Client: What is the target, and where does the binder sit on it?

Consultant: It is a RusA family crossover junction endodeoxyribonuclease from Megamonas funiformis. The modelled site spans a helical face, neighbouring strands and the loops beside them.

Client: Here is the target sequence: MKEPITPTKEMLDRELQLILPIGKSVNHCYITTRNGIKILNKEAKQWFKTVEQIIKQEVLIQGWTKTELTKIVAEAKVYWKDYRTRDTNNLDKNLCDALEGIVLDNDCYLLIRWIDWEVDKNNPRIELKIRVFNPKKDKWIFLTEPLAGRYFSVNIENVAERKKKEG

And here is the starting nanobody: EVQLVESGGGTVQPGGSLRLSCEVSGTNFLIIGMGWDRQAPGKQRELVATISNTGRIKYADSVKGRFAISRDKDKNTVYLEMNNLKPEDTAVYYCDVRSYDYDINGLVNSWGQGTQVTVSS

A model of the two together, with the target as the first chain:
């Protein structure tokens, strides 16, 4: 995996919006040949064909240029057809495969974030908002000082003030 | 399976206006795109306007600037506002819907019965 580039201001301002049909989970997309090799079943092939057509049309219409060596965030919301128990993580591989080569160069740079789910029996779908990863908006904060004060008899005010003076 | 309900056709004088509607209903599908075709007597069916499911619009050159396609984001309804109508706009207008049908796992093209639009003095 090559080091990602630093995005330009123009890259950070772009967004691609997609509405895709829900595909089957990865566990239900393949059949096993007598040699033990997994290949796509007919329904999965049709889904990929449809989704490829949609994505290719939308990138042209919306002016999206395929990215190279660039981290991409895909914020996703699924509308299931019913309340049966489902796991959105089972859709990730198929979404990555469908976007690769059209939206971005390699799915190793793709970050899918499942934001929410709902039920819409009439129009089951996946809504995607695709953008370049933004270091200012997507800042990761892992450790916080106040957590230690909440679980122990420690005066958190004293700890925080000492750190400000030293830093 | 999707079902279409068309309305709004009629007869108008040149320079007049009409608004066509097409409501799409059903369960277990996803609309890929919606639009309008037309067919005049003795001519081939032609695309008039389309709108994608993300709201992107395309028009035939012959209607650009006079016709406006739109959709209601709260309903699966597509509209065609037709302004400054000319005799050459006389045709049967068809609602044209492309959808993914989850019951067959495939694309389906659906058309309405058509609505006559006549522009004459």
């Amino acid at each position: 995996m090559k080091e990602p580039i630093t995005p330009t201001k123009e890259m950070l301002d772009r967004e691609l919006q997609l509405i895709l049909p829900i595909g089957k989970s990865v566990n239900h997309c393949y059949i096993t040949t007598r040699n033990g090799i997994k290949i796509l079943n007919k329904e999965a092939k049709q889904w990929f064909k449809t989704v490829e057509q949609i994505i290719k049309q939308e990138v042209l219409i919306q002016g999206w240029t395929k990215t190279e060596l660039t981290k991409i965030v895909a914020e996703a919301k699924v509308y299931w057809k019913d309340y049966r128990t489902r796991d959105t993580n089972n859709l990730d591989k198929n979404l990555c495969d469908a976007l690769e080569g059209i939206v971005l160069d390699n799915d190793c740079y793709l970050l899918i974030r499942w934001i929410d789910w709902e039920v819409d029996k009439n129009n089951p779908r996946i809504e995607l908002k695709i953008r370049v990863f933004n270091p200012k908006k997507d800042k990761w904060i892992f450790l916080t000082e106040p957590l230690a004060g909440r679980y122990f008899s420690v005066n958190i005010e004293n700890v925080a003030e000492r750190k400000k003076k030293e830093g | 399976e999707v079902q279409l309900v068309e309305s709004g056709g009629g007869t108008v004088q040149p320079g007049g206006s009409l608004r066509l509607s097409c409501e799409v209903s059903g369960t277990n599908f996803l609309i890929i795109g919606m639009g309008w075709d037309r067919q005049a007597p003795g001519k081939q069916r032609e695309l008039v306007a389309t709108i994608s499911n993300t709201g992107r619009i395309k028009y035939a050159d012959s209607v650009k600037g006079r016709f406006a396609i739109s959709r209601d984001k709260d309903k699966n309804t597509v509209y065609l506002e037709m302004n400054n109508l000319k005799p050459e706009d006389t045709a049967v207008y068809y609602c044209d819907v492309r959808s993914y049908d989850y019951d067959i796992n495939g694309l389906v093209n659906s058309w309405g019965q058509g609505t006559q639009v006549t522009v004459s003095s």

Consultant: Numbering runs sequentially along each chain, with no antibody scheme. Every structure here, and every gain, loss or tie, is estimated by computation rather than measured. Each round is compared with the parent, the best design up to that point.

Client: Round one is N53→I in CDR2, where the asparagine rests against target I19. What happens?

Consultant: Predicted binding is essentially unchanged, so the parent stays. Isoleucine also meets I19, while binder F29 loses a backbone hydrogen bond to target N123. Extra hydrophobicity here seems to buy little.

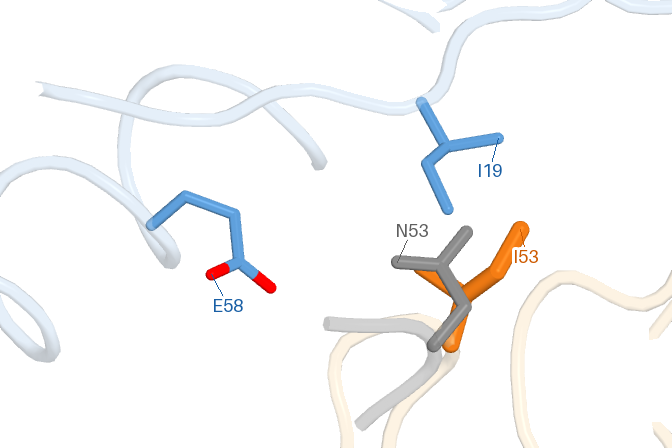
The N53→I swap near target I19 and E58, with the old side chain gray, the new one orange and target residues blue. In every panel, a dashed line is a polar contact in that particular model; the discussion ignores those that don't recur across predictions.

Client: Round two combines G26→S and L30→S in CDR1 with Y100→Q in CDR3. G26 grazes target N122, L30 lies against target I19, L20, P21 and R125, and Y100 meets target P21 and T50.

Consultant: The variant is far less likely to bind, by the model, and is dropped. It cannot be placed reliably on the target. Trading leucine and an aromatic ring for polar groups plausibly strips the cover from P21, but no single swap can be blamed.

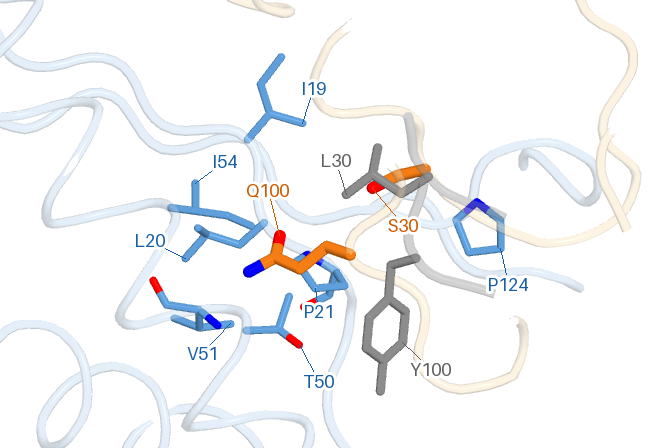
L30→S and Y100→Q laid onto the parent's pose, with target I19, L20, P21, T50, V51, I54 and P124.

Client: What about N105→D in round three? This CDR3 asparagine touches target E43 and hydrogen-bonds to it.

Consultant: Predicted affinity holds about level, and the parent is retained. Aspartate still touches E43, but replaces the hydrogen bond with a pairing of like charges. The contacts don't explain why that costs so little.

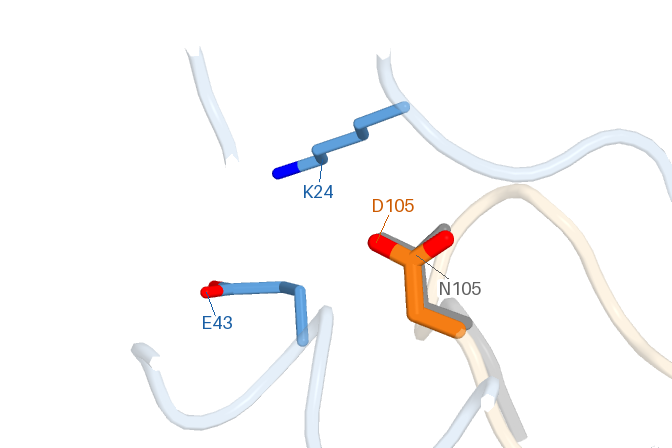
N105→D beside target K24 and E43.

Client: Round four is S52→T in CDR2. The serine only brushes target E58.

Consultant: Predicted affinity rises sharply, and this becomes the parent. T52 hydrogen-bonds to E58, and binder R56 gains a hydrogen bond to target Q62. Threonine keeps the hydroxyl and adds a methyl branch, which may hold that hydroxyl toward the carboxylate.

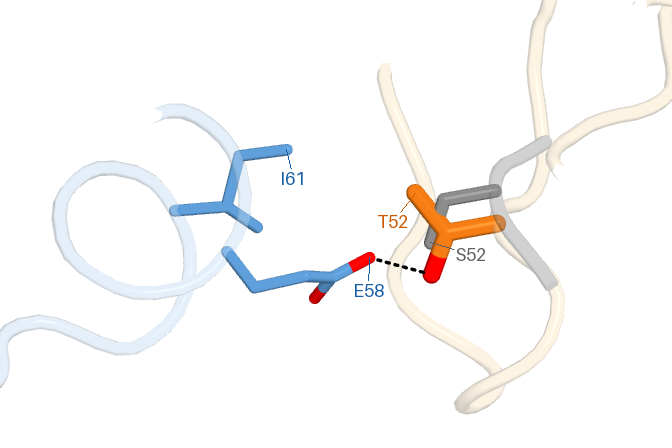
S52→T with target E58 and I61.

Client: Round five tries L30→M, at the leucine covering target I19, L20, P21 and R125.

Consultant: Predicted binding is reduced, so the swap is not kept. Methionine reaches the same residues, but hydrogen bonds disappear elsewhere: binder F29 to target N123, binder T52 to target E58, and binder R56 to target Q62. In this parent, the longer chain may shift how the nanobody sits.

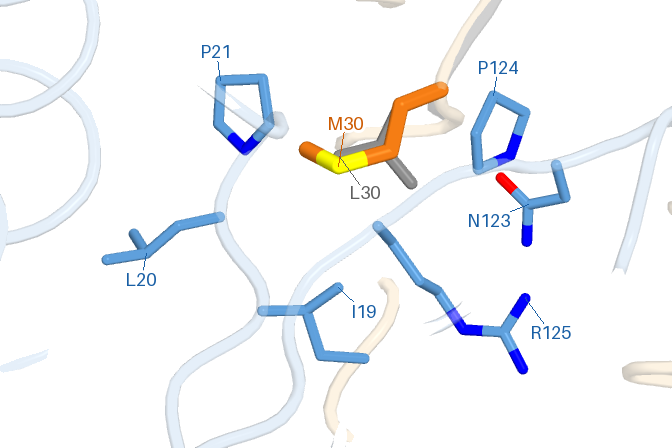
L30→M among target I19, L20, P21, N123, P124 and R125.

Client: Round six brings R56→N, Y100→S and G106→H. In CDR2, R56 hydrogen-bonds to target Q17 and Q62 and leans on target I61. In CDR3, Y100 meets target P21 and T50, while G106 has no consistent partner.

Consultant: Predicted affinity falls steeply, and the parent stands. The model finds no dependable binding arrangement. Losing the ring at binder position 100 is a suspect shared with round two, though the other swaps could contribute.

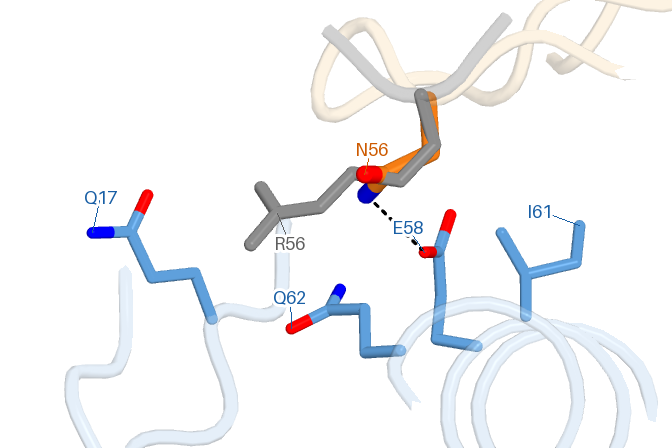
R56→N with target Q17, E58, I61 and Q62.

Client: Round seven is Y102→F in CDR3. The tyrosine lies against target P21, I22 and P124, and hydrogen-bonds to the backbone of I22 and P124.

Consultant: By the model, this design is much less likely to bind, and it is set aside. The ring still meets P21 and P124, but without a hydroxyl it loses those backbone bonds. The bonds from binder T52 to target E58 and binder N76 to target N123 also go, as does binder N105's packing against target E43. In this parent, the hydroxyl may help set the wider pose.

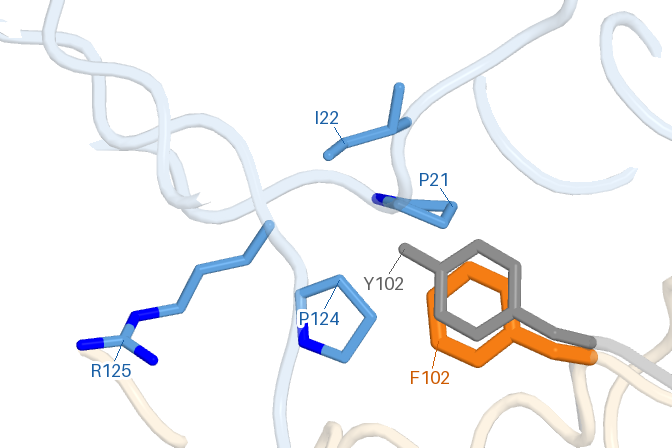
Y102→F with target P21, I22, P124 and R125.

Client: And N53→F in round eight, replacing the asparagine next to target I19?

Consultant: Predicted binding is greatly reduced, leaving the parent in place. Phenylalanine touches I19, but binder T52 loses its bond to target E58, and binder T54 leaves target L18. Since isoleucine was tolerated, the likely trouble is the ring's bulk displacing CDR2.

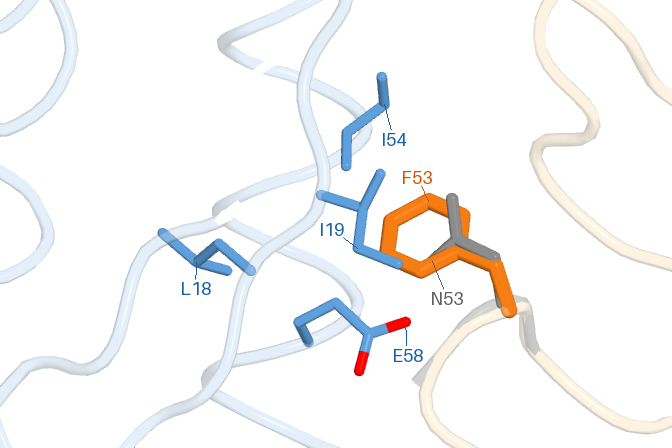
N53→F with target L18, I19, I54 and E58.

Client: Round nine is I57→K, at a CDR2 residue with no lasting contact with the target.

Consultant: There is no real change in predicted binding, and the swap is not carried forward. Lysine finds no partner either, which probably explains the indifference.

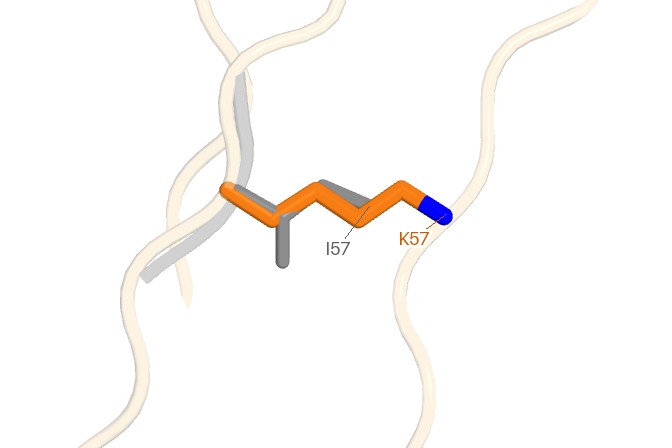
I57→K, with no target residue close enough to be drawn.

Client: Round ten is L30→I. The leucine again starts against target I19, L20, P21 and R125.

Consultant: The model rates it about as likely to bind as the parent, which stays. Isoleucine keeps P21 and R125, and trades I19 and L20 for target P124. Binder T52 loses its bond to target E58 and binder T54 leaves target L18, while binder N105 shifts its bond to the backbone of target E43 and reaches target Q46. The gains and losses may roughly cancel.

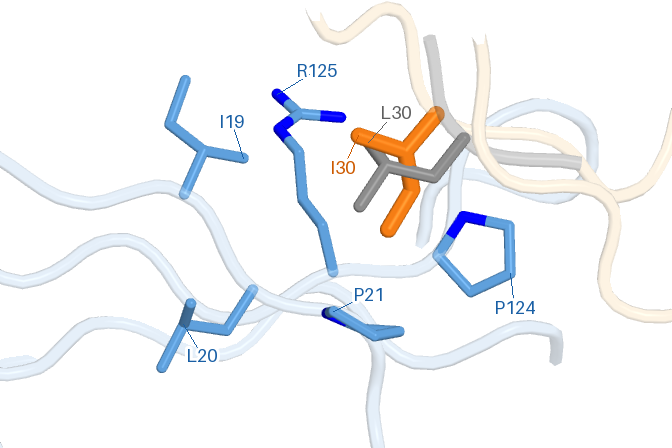
L30→I with target I19, L20, P21, P124 and R125.

Client: Round eleven is Y102→V, at the tyrosine that touches target P21 and bonds to the backbone of target I22 and P124.

Consultant: Predicted affinity falls, and the tyrosine is retained. Valine makes no stable contact, presumably because it is too short. Binder T52 again loses its bond to target E58, and binder N105 moves toward the backbone of target E43 and to target Q46. The contacts don't explain why valine costs less than phenylalanine did.

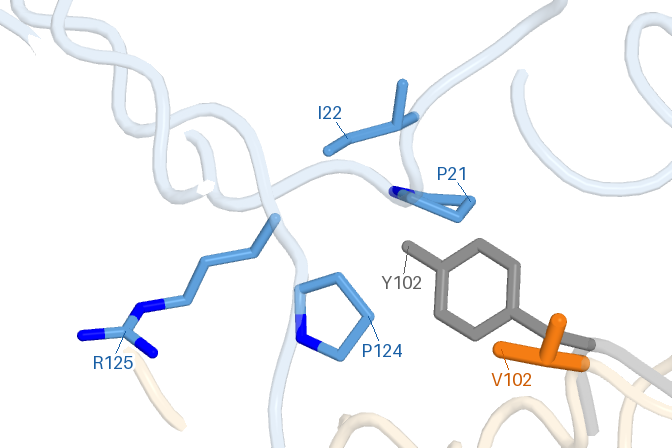
Y102→V with target P21, I22, P124 and R125.

Client: Round twelve is Y100→R alone. The tyrosine sits against target P21 and T50.

Consultant: Predicted binding is severely reduced, and the swap is discarded. No trustworthy complex emerges. This isolates binder position 100, and suggests that a flexible, charged chain cannot replace a ring on this largely nonpolar patch. That would fit the glutamine and serine variants too.

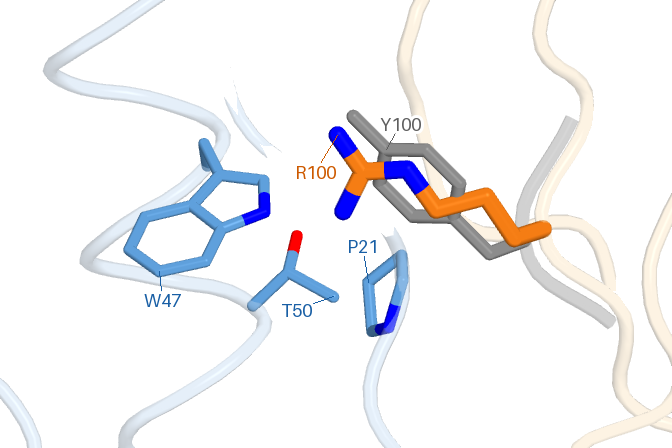
Y100→R laid onto the parent's pose, with target P21, W47 and T50.

Client: Round thirteen is R56→S. The arginine bonds to target Q17 and Q62 and rests on target I61 and Q62.

Consultant: Predicted affinity stays much the same, and so does the parent. Serine keeps the I61 contact and hydrogen-bonds to target E58 instead. Arginine's length and charge appear dispensable.

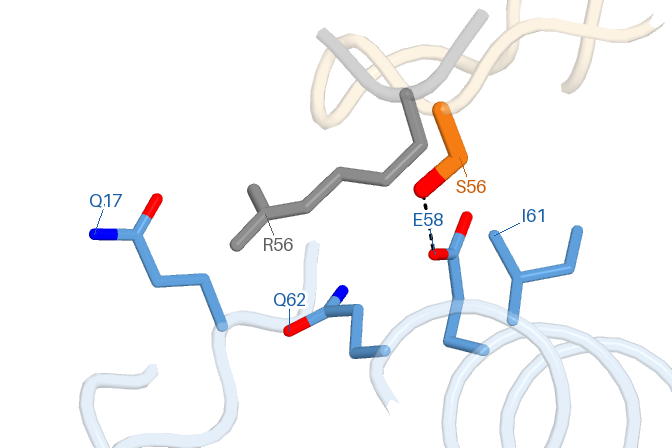
R56→S with target Q17, E58, I61 and Q62.

Client: Round fourteen combines L30→M, R56→A and Y100→F. L30 covers target I19, L20, P21 and R125; R56 engages target Q17, I61 and Q62; Y100 meets target P21 and T50.

Consultant: Predicted binding is improved, and all three swaps enter the new parent. M30 keeps leucine's partners, A56 touches I61 and Q62 without hydrogen bonds, and F100 adds target G23. Binder Y102 also reaches G23, and binder N105 bonds to the backbone of target K24 and E43. Binder F29 and N76 lose their bonds to target N123, and Y102 loses its bond to target I22.

CDR3 may be settling into a better fit. No swap can take the credit separately, although methionine's earlier cost suggests that its neighbours matter.

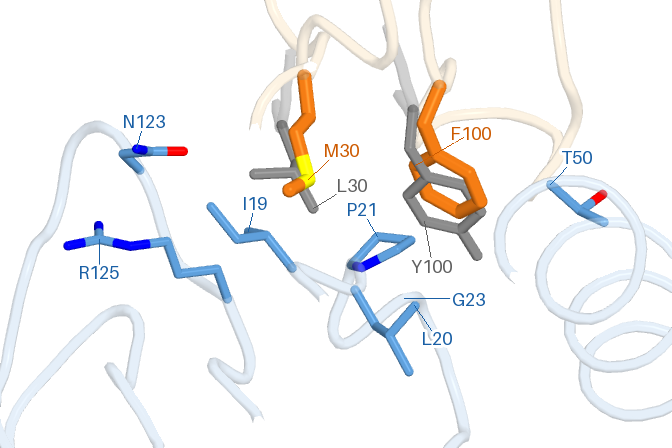
L30→M and Y100→F with target I19, L20, P21, G23, T50, N123 and R125.

Client: Round fifteen is Y102→F on this parent. Here the tyrosine touches target P21 and G23 and bonds to the backbone of target P124.

Consultant: The variant is more likely to bind, by the model, and becomes the parent. F102 lies against P21 and P124, and binder F100 now reaches target W47, while binder M30 leaves target I19 and L20. The same swap carried a large predicted penalty in round seven. With the I22 bond already gone, the hydroxyl may matter less, and removing it may let the rings settle more closely.

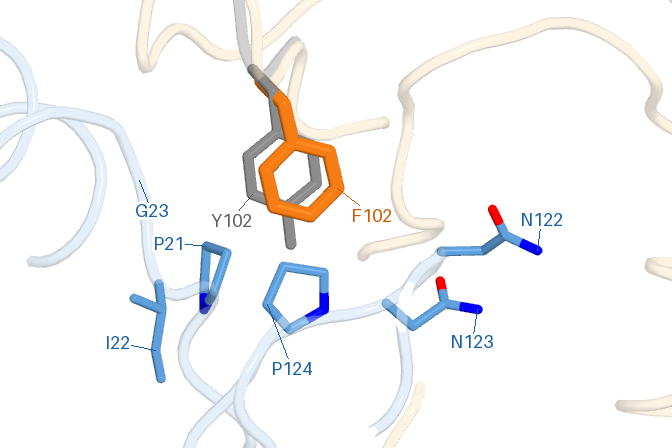
Y102→F with target P21, I22, G23, N122, N123 and P124.

Client: Which design comes out best overall?

Consultant: The one from round fifteen, carrying L30→M, S52→T, R56→A, Y100→F and Y102→F. Its predicted binding is greatly improved over the start, and the model is confident of its interface.

Its sequence is: EVQLVESGGGTVQPGGSLRLSCEVSGTNFMIIGMGWDRQAPGKQRELVATITNTGAIKYADSVKGRFAISRDKDKNTVYLEMNNLKPEDTAVYYCDVRSFDFDINGLVNSWGQGTQVTVSS

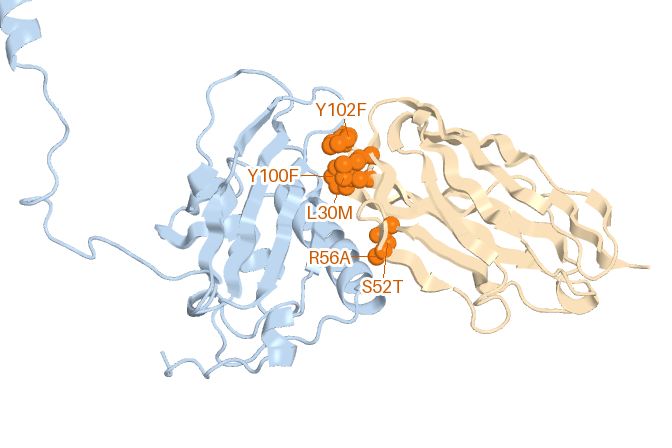
The whole final complex, with the target pale blue, the binder pale orange and side chains that differ from the start as orange spheres.

Client: So what does this target want from a binder?

Consultant: The predictions favor nonpolar cover around target P21. That means an aromatic ring at binder position 100, reaching toward target W47 and T50, another at 102 beside target P124, and a medium-sized hydrophobic chain at 30. Whether 102 prefers tyrosine or phenylalanine, and whether 30 accepts methionine, depends on the surrounding residues.

At target E58 they favor hydroxyl donors, namely binder T52 and T54, with T52 giving the clearest gain from a single swap. Binder position 56 can be small, and 57 tolerates lysine. In the final model, binder N105 bonds to the backbone of target K24 and E43 and binder R98 to target Q57, while binder I32 and L107 cover target I54, though of these only N105 was varied.

The predictions argue against charged or polar replacements for the ring at binder position 100, a short chain such as valine at 102, and a bulky ring at 53.